Researcher: A tyrosine on one of the target's helices marks this site, with a hydrophobic patch beside it and polar loops nearby. The target is a bacterial amino-acid acetyltransferase, and the design is a 67-residue minibinder.

Target sequence: MRRARPEDLPAVLELLEQAALPRRGVEQHLGHFLLEFDGATLVGCAGLEVYGDAGLLRSVAVRPEYRSRGVAGRLVGALLEQARRQGLKSLSLLTTTAEGYFPRYGFARVAREQLPPALYASEEFRGACPEGAVALHLTLG

Starting binder sequence: SAEENQRLFEELLAEFKAFAKENPLTEEEYRKAAEAMVNKKGVQSALFFDYLVDQMLEAAREEKRRR

How do they meet?

Modeller: Nothing here is measured, as every structure and effect on binding is a model's prediction. The binder's third helix lays L47 against the target's V60, A98, F102 and that tyrosine, Y101. Its second helix and the following loop meet target R67 to R69, while its first helix reaches target T96. Each trial alters the best design so far, the parent sequence.

Researcher: Is the Q44W and F48Q variant predicted to be the better binder?

Modeller: No, it is predicted worse. In the parent, binder loop residue Q44 hydrogen-bonds through its backbone to target R67, and F48 in the third helix rests on target T97. The variant cannot be placed reliably, so contacts cannot show which substitution is responsible.

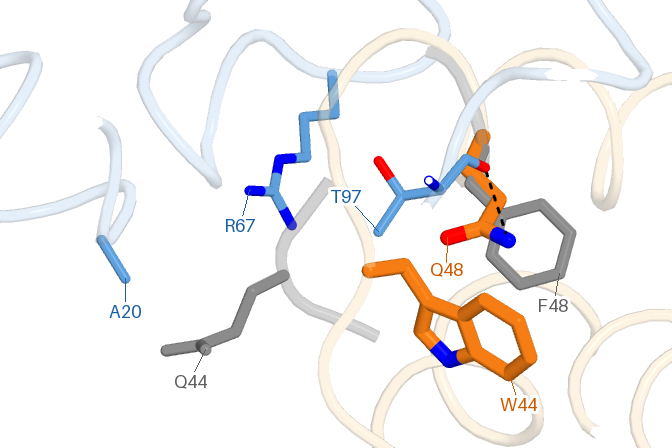
Q44W and F48Q near target A20, R67 and T97, with old side chains gray, new ones orange and target residues blue. Each close-up shows one of several predicted models, with close polar atoms joined by dashes; some don't hold up in repeat predictions, and the text doesn't count them.

Researcher: Where does the A2H and R31H variant stand relative to the parent sequence?

Modeller: Far ahead in predicted binding, and both substitutions carry forward. In the first helix, A2 has no lasting contact, whereas H2 hydrogen-bonds to target E99. In the second, H31 keeps the arginine's bond to the backbone of target S68, adding further hydrogen bonding and close contact with that serine. Binder F49 also settles against it. Histidine can donate and accept hydrogen bonds, which may suit both polar spots.

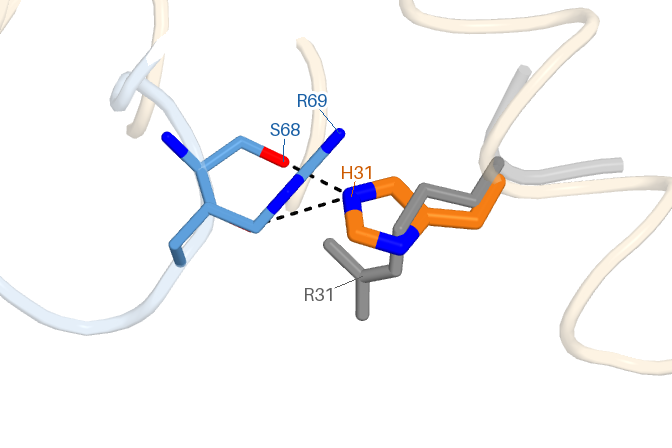
R31H beside target S68 and R69.

Researcher: If L47W and D50H were made, would the binder lose grip?

Modeller: Yes, its predicted grip would loosen greatly. Binder L47 occupies the hydrophobic patch, and D50, a turn along the helix, hydrogen-bonds to the backbone of target S68. The variant has no dependable bound arrangement. Tryptophan may be too bulky, or histidine a poor replacement for the carboxylate.

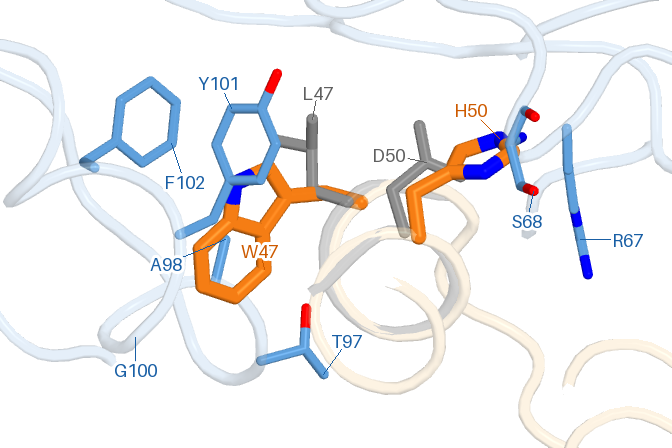
L47W and D50H laid onto the parent's pose, near target S68, A98, Y101 and F102.

Researcher: Do E35D and Y51G give a better predicted binder?

Modeller: Yes, predicted better, and this becomes the parent sequence. In the second helix, D35 retains the glutamate's salt bridge to target R69 and adds a hydrogen bond to target S68. In the third, Y51 lies against target G100 and Y101, which G51 only grazes. Binder F9 now reaches target G100, and binder H2 meets target T96 and V134. Removing the ring may let the first helix approach, though neither substitution is tested alone.

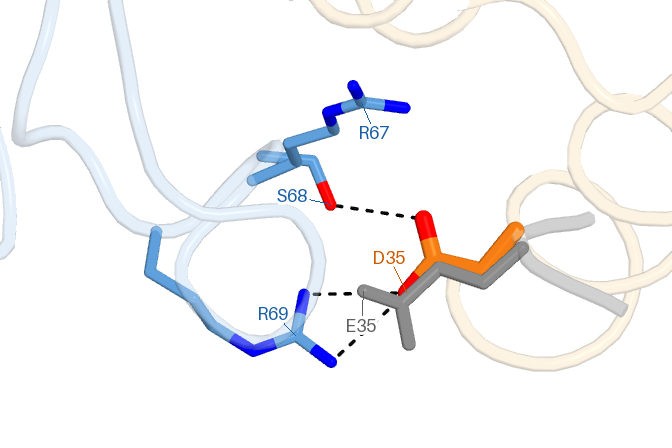
E35D beside target R67, S68 and R69.

Researcher: Where do H31N and A46V leave the design?

Modeller: Far behind the parent in predicted binding. N31 gives up the histidine's hold on target S68 and R69, and binder V53 also leaves that serine. In the third helix, V46 extends the alanine's contact with target V62 to V60, A61 and R67. Those additions either fail to compensate or reflect crowding.

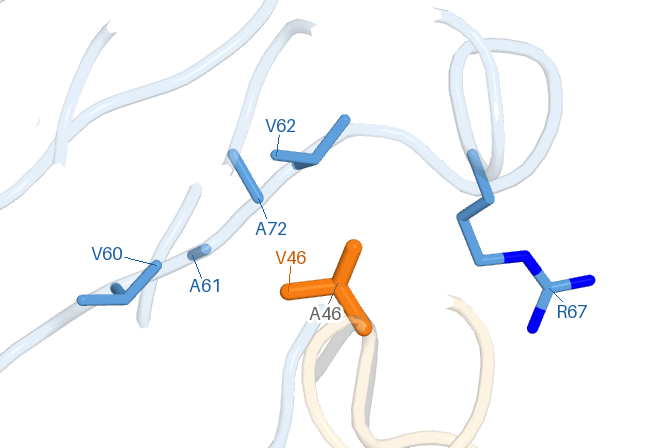
A46V among target V60, A61, V62 and R67.

Researcher: Would N5H and F9I loosen the grip?

Modeller: Yes, sharply, the prediction says. Both sit in the first helix. N5 hydrogen-bonds to the backbone of target T96, while H5 instead leans on target T97. I9 loses the phenylalanine's contact with target G100, and binder H2 slips off target T96 and V134, suggesting a less well seated helix.

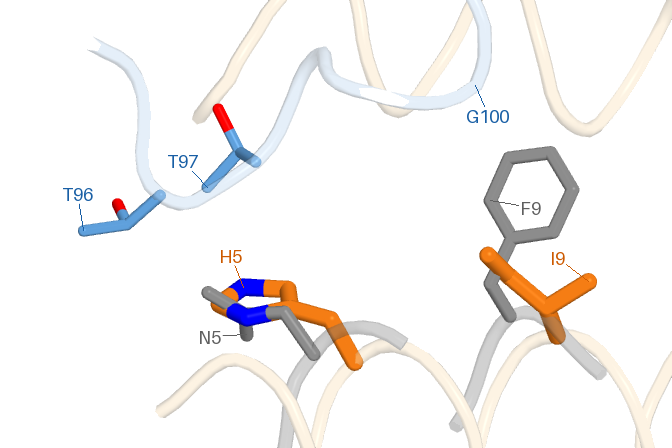
N5H and F9I near target T96, T97 and G100.

Researcher: Is the E15G and F48M variant predicted to bind better?

Modeller: No, predicted far worse. M48 touches target T97 as the phenylalanine does, and binder position 15 has no stable contact either way. Binder N39 and A46 gain contact with target R67, but binder H2 loses target T96 and V134, and binder F9 loses target G100. Glycine might destabilize the first helix, although this trial does not isolate that effect.

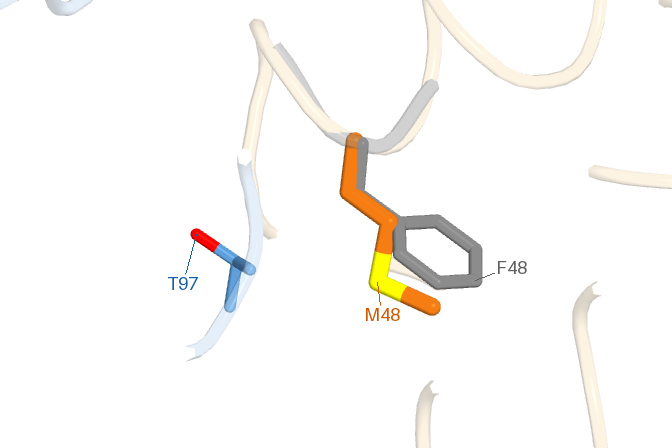
F48M beside target T97.

Researcher: Where does F48M with G51N stand against the parent sequence?

Modeller: Ahead in predicted binding, so both are kept. M48 stays on target T97. Where the glycine only skims the surface, N51 rests against target Y101 and hydrogen-bonds to target R104. Binder A46 gains target R67, although binder F9, D50 and D54 lose packing against target G100, Y101 and R104, respectively. F48M appears in both a loss and a gain, so its partner substitutions probably make the difference.

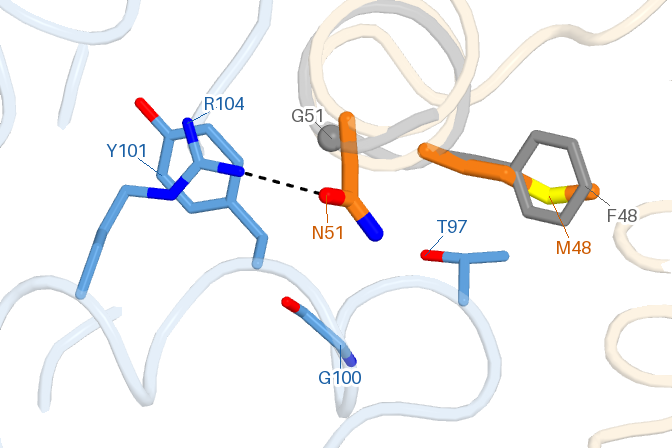
G51N and F48M near target T97, G100, Y101 and R104.

Researcher: With Q6F and D50L, would the binder lose grip?

Modeller: Yes, its modelled grip would be much looser. Q6, in the first helix, only brushes target E99, while D50 bonds to the backbone of target S68. No trustworthy placement emerges for the variant. A leucine side chain cannot make that hydrogen bond, which is one plausible cause.

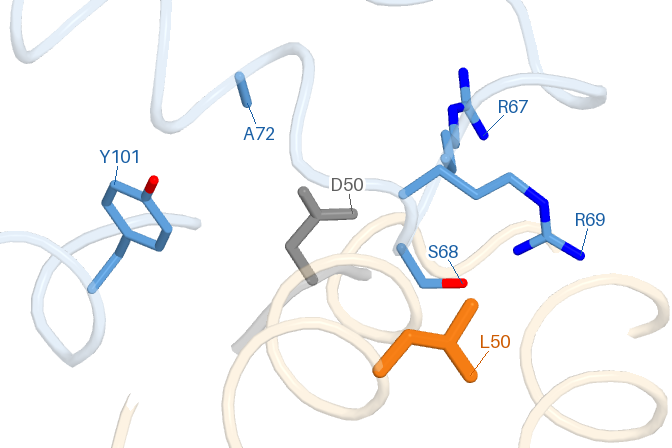
D50L laid onto the parent's pose, near target R67, S68, R69 and Y101.

Researcher: Are N5E and L47P predicted to improve binding?

Modeller: No, it is predicted far worse. The parent's N5 bonds to the backbone of target T96 and its L47 fills the hydrophobic patch, but the variant's position is uncertain. Proline offers less reach than leucine and can distort a helix, while glutamate lacks asparagine's hydrogen-bond donor. Either could matter.

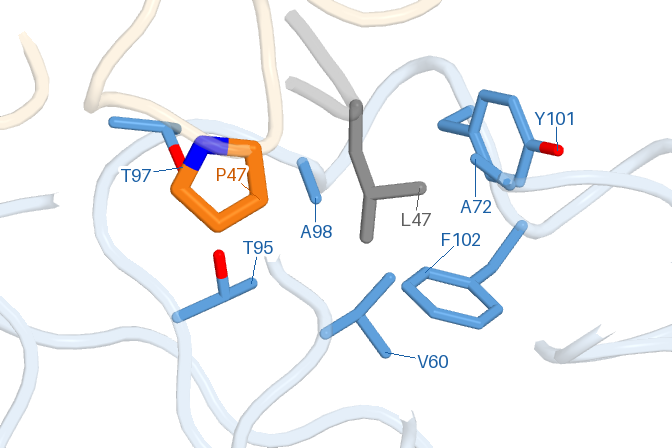
L47P laid onto the parent's pose, among target V60, A98, Y101 and F102.

Researcher: How does the L47A and N51E variant compare with the parent sequence?

Modeller: It falls far behind in predicted binding. A47 keeps target Y101 but loses V60, A98 and F102. E51 touches target G100 and Y101 and replaces the hydrogen bond to target R104 with a salt bridge. Binder H2 also loses target T96 and V134. The new charge pair apparently cannot make up for the lost packing.

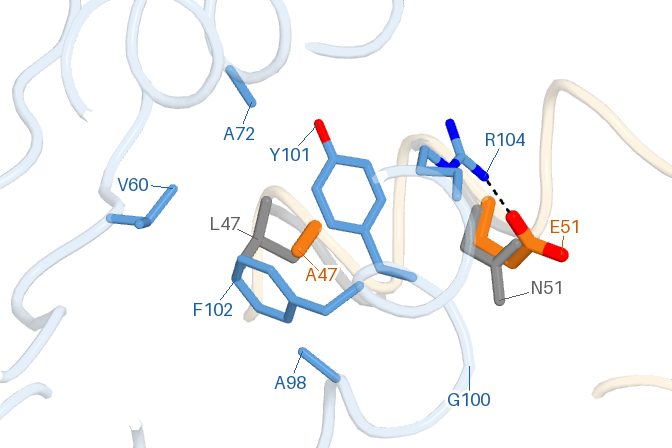
L47A and N51E near target V60, A98, Y101, F102 and R104.

Researcher: Would A46D and M48N cost the binder its grip?

Modeller: Yes, its grip is expected to weaken greatly. In the parent, A46 nestles against target V62 and R67, and M48 against target T97. The variant has no reliable fit to inspect, but burying a charge beside a valine is probably costly, even with an arginine nearby.

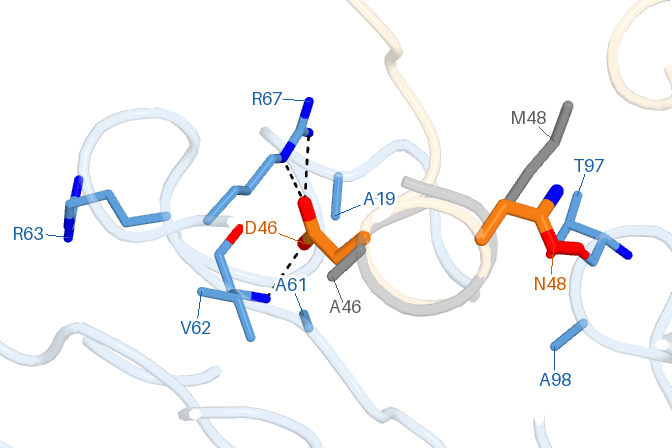
A46D and M48N near target V62, R67 and T97.

Researcher: Is the A46W and V53D variant the better binder in the predictions?

Modeller: No, it is predicted much worse. A46 fits against target V62 and R67, and V53, farther along the third helix, touches target S68. The new contacts are unknown because the complex is uncertain. Tryptophan may overfill the alanine's space, or the aspartate may repel the binder's own D50 and D54.

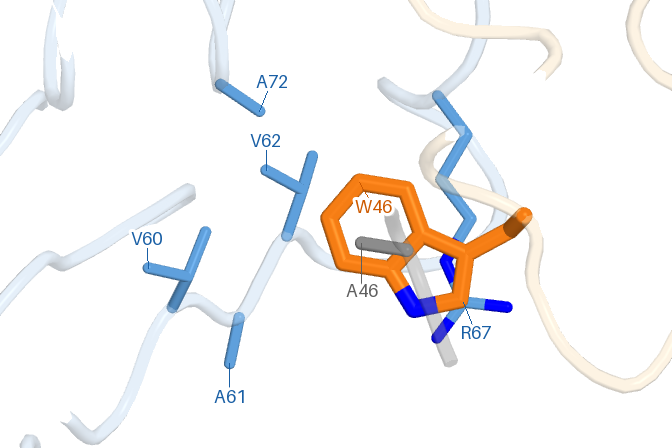
A46W among target V60, A61, V62 and R67.

Researcher: Where do H2Q and D50L put the design?

Modeller: Far behind the parent in computed binding. H2 lies against target T96 and V134 and bonds to target E99, while D50 holds the backbone of target S68. The variant finds no convincing placement. D50L has now fared badly with different partners, which points toward the aspartate mattering without proving it.

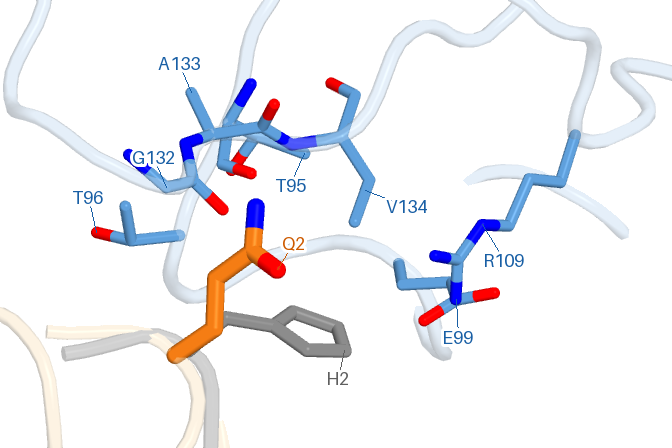
H2Q laid onto the parent's pose, near target T96, E99 and V134.

Researcher: If L47G and M48I were made, would the grip loosen?

Modeller: Yes, greatly, according to the model. Glycine has no side chain to replace the leucine on the target's hydrophobic patch, and isoleucine puts a branched group where methionine meets target T97. The variant cannot be positioned with confidence, so an emptied patch and a floppier helix remain inferences.

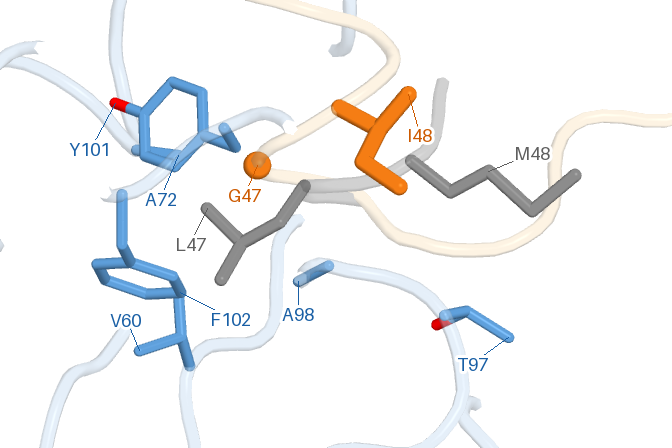
L47G and M48I near target V60, T97, A98, Y101 and F102.

Researcher: Do H31S and D35E make a better predicted binder?

Modeller: No, predicted worse. S31 loses the histidine's contacts with target S68. In this parent D35 hydrogen-bonds to that serine, whereas E35 pairs with target R69. Binder F49 and V53 also leave target S68, and binder A46 leaves target R67. The salt bridge seems not to offset a looser fit around this loop.

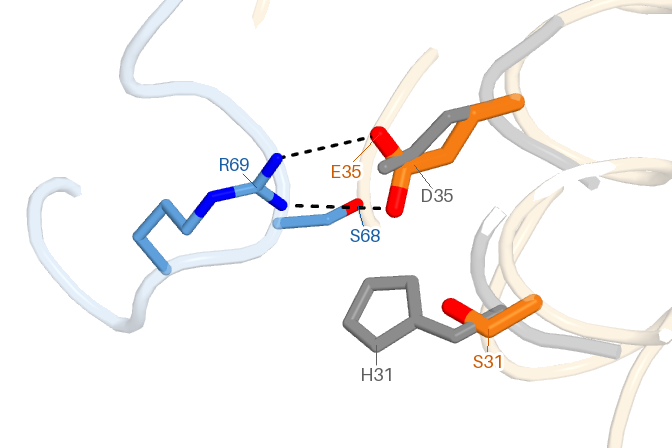
D35E and H31S beside target S68 and R69.

Researcher: Where does the H2A and H31R variant stand?

Modeller: Far behind the parent sequence in predicted binding. A2 loses target T96, E99 and V134, and R31 keeps only the bond to the backbone of target S68. Restoring these starting residues supports the value of the histidines as a pair, without separating their contributions.

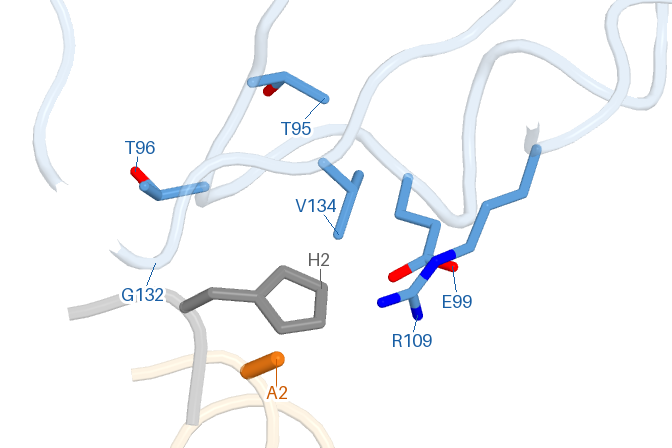
H2A near target T96, E99 and V134.

Researcher: Would the binder lose grip with A46I and L47H?

Modeller: Yes, its predicted grip would slacken greatly. I46 keeps target V62 and R67 and adds V60, while H47 touches the same residues as the leucine. The contacts alone do not explain the drop. Isoleucine may crowd the site, or a polar ring may suit the hydrophobic patch poorly.

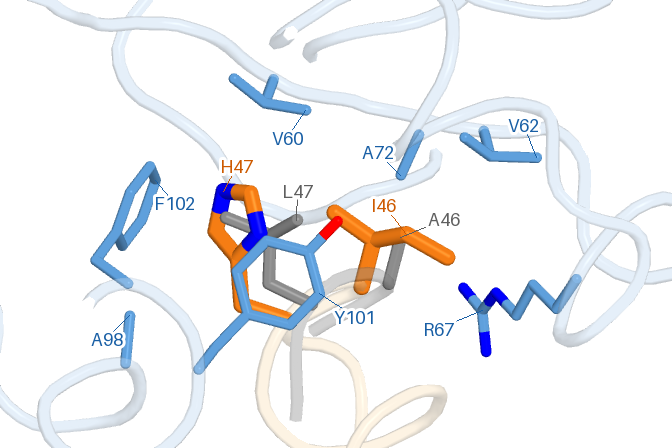
L47H and A46I among target V60, V62, R67, Y101 and F102.

Researcher: Which design is best overall?

Modeller: The one carrying A2H, R31H, E35D, F48M and Y51N, the last reached by way of glycine. It is predicted to bind far better than the start, and its interface is modelled with confidence.

Final binder sequence: SHEENQRLFEELLAEFKAFAKENPLTEEEYHKAADAMVNKKGVQSALMFDNLVDQMLEAAREEKRRR

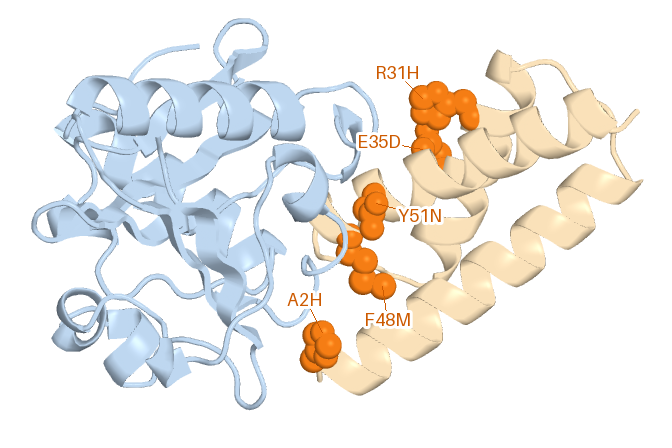
The whole final complex, with the target pale blue, the binder pale orange and side chains that differ from the start as orange spheres.

Researcher: What does this target want from a binder?

Modeller: The substitutions come in pairs, so preferences at single positions are inferred. At the center, the predictions favor binder L47 against target V60, A98, Y101 and F102, next to a small binder A46 against target V62 and R67. Around target S68, they favor hydrogen bonding from binder H31, D35 and D50, supported by packing from binder F49 and V53.

In the first helix, they favor binder H2 at target T96, E99 and V134, and binder N5 at the backbone of target T96. Binder N51 and D54 supply polar partners for target R104, and either methionine or phenylalanine at binder position 48 can cover target T97.

On the binder, the predictions argue against shrinking L47 or making it bulky or polar, adding size or charge at position 46, and giving up the hydrogen bonds of H31 or D50. Glycine and proline in the helices also call for caution, although glycine is tolerated at position 51.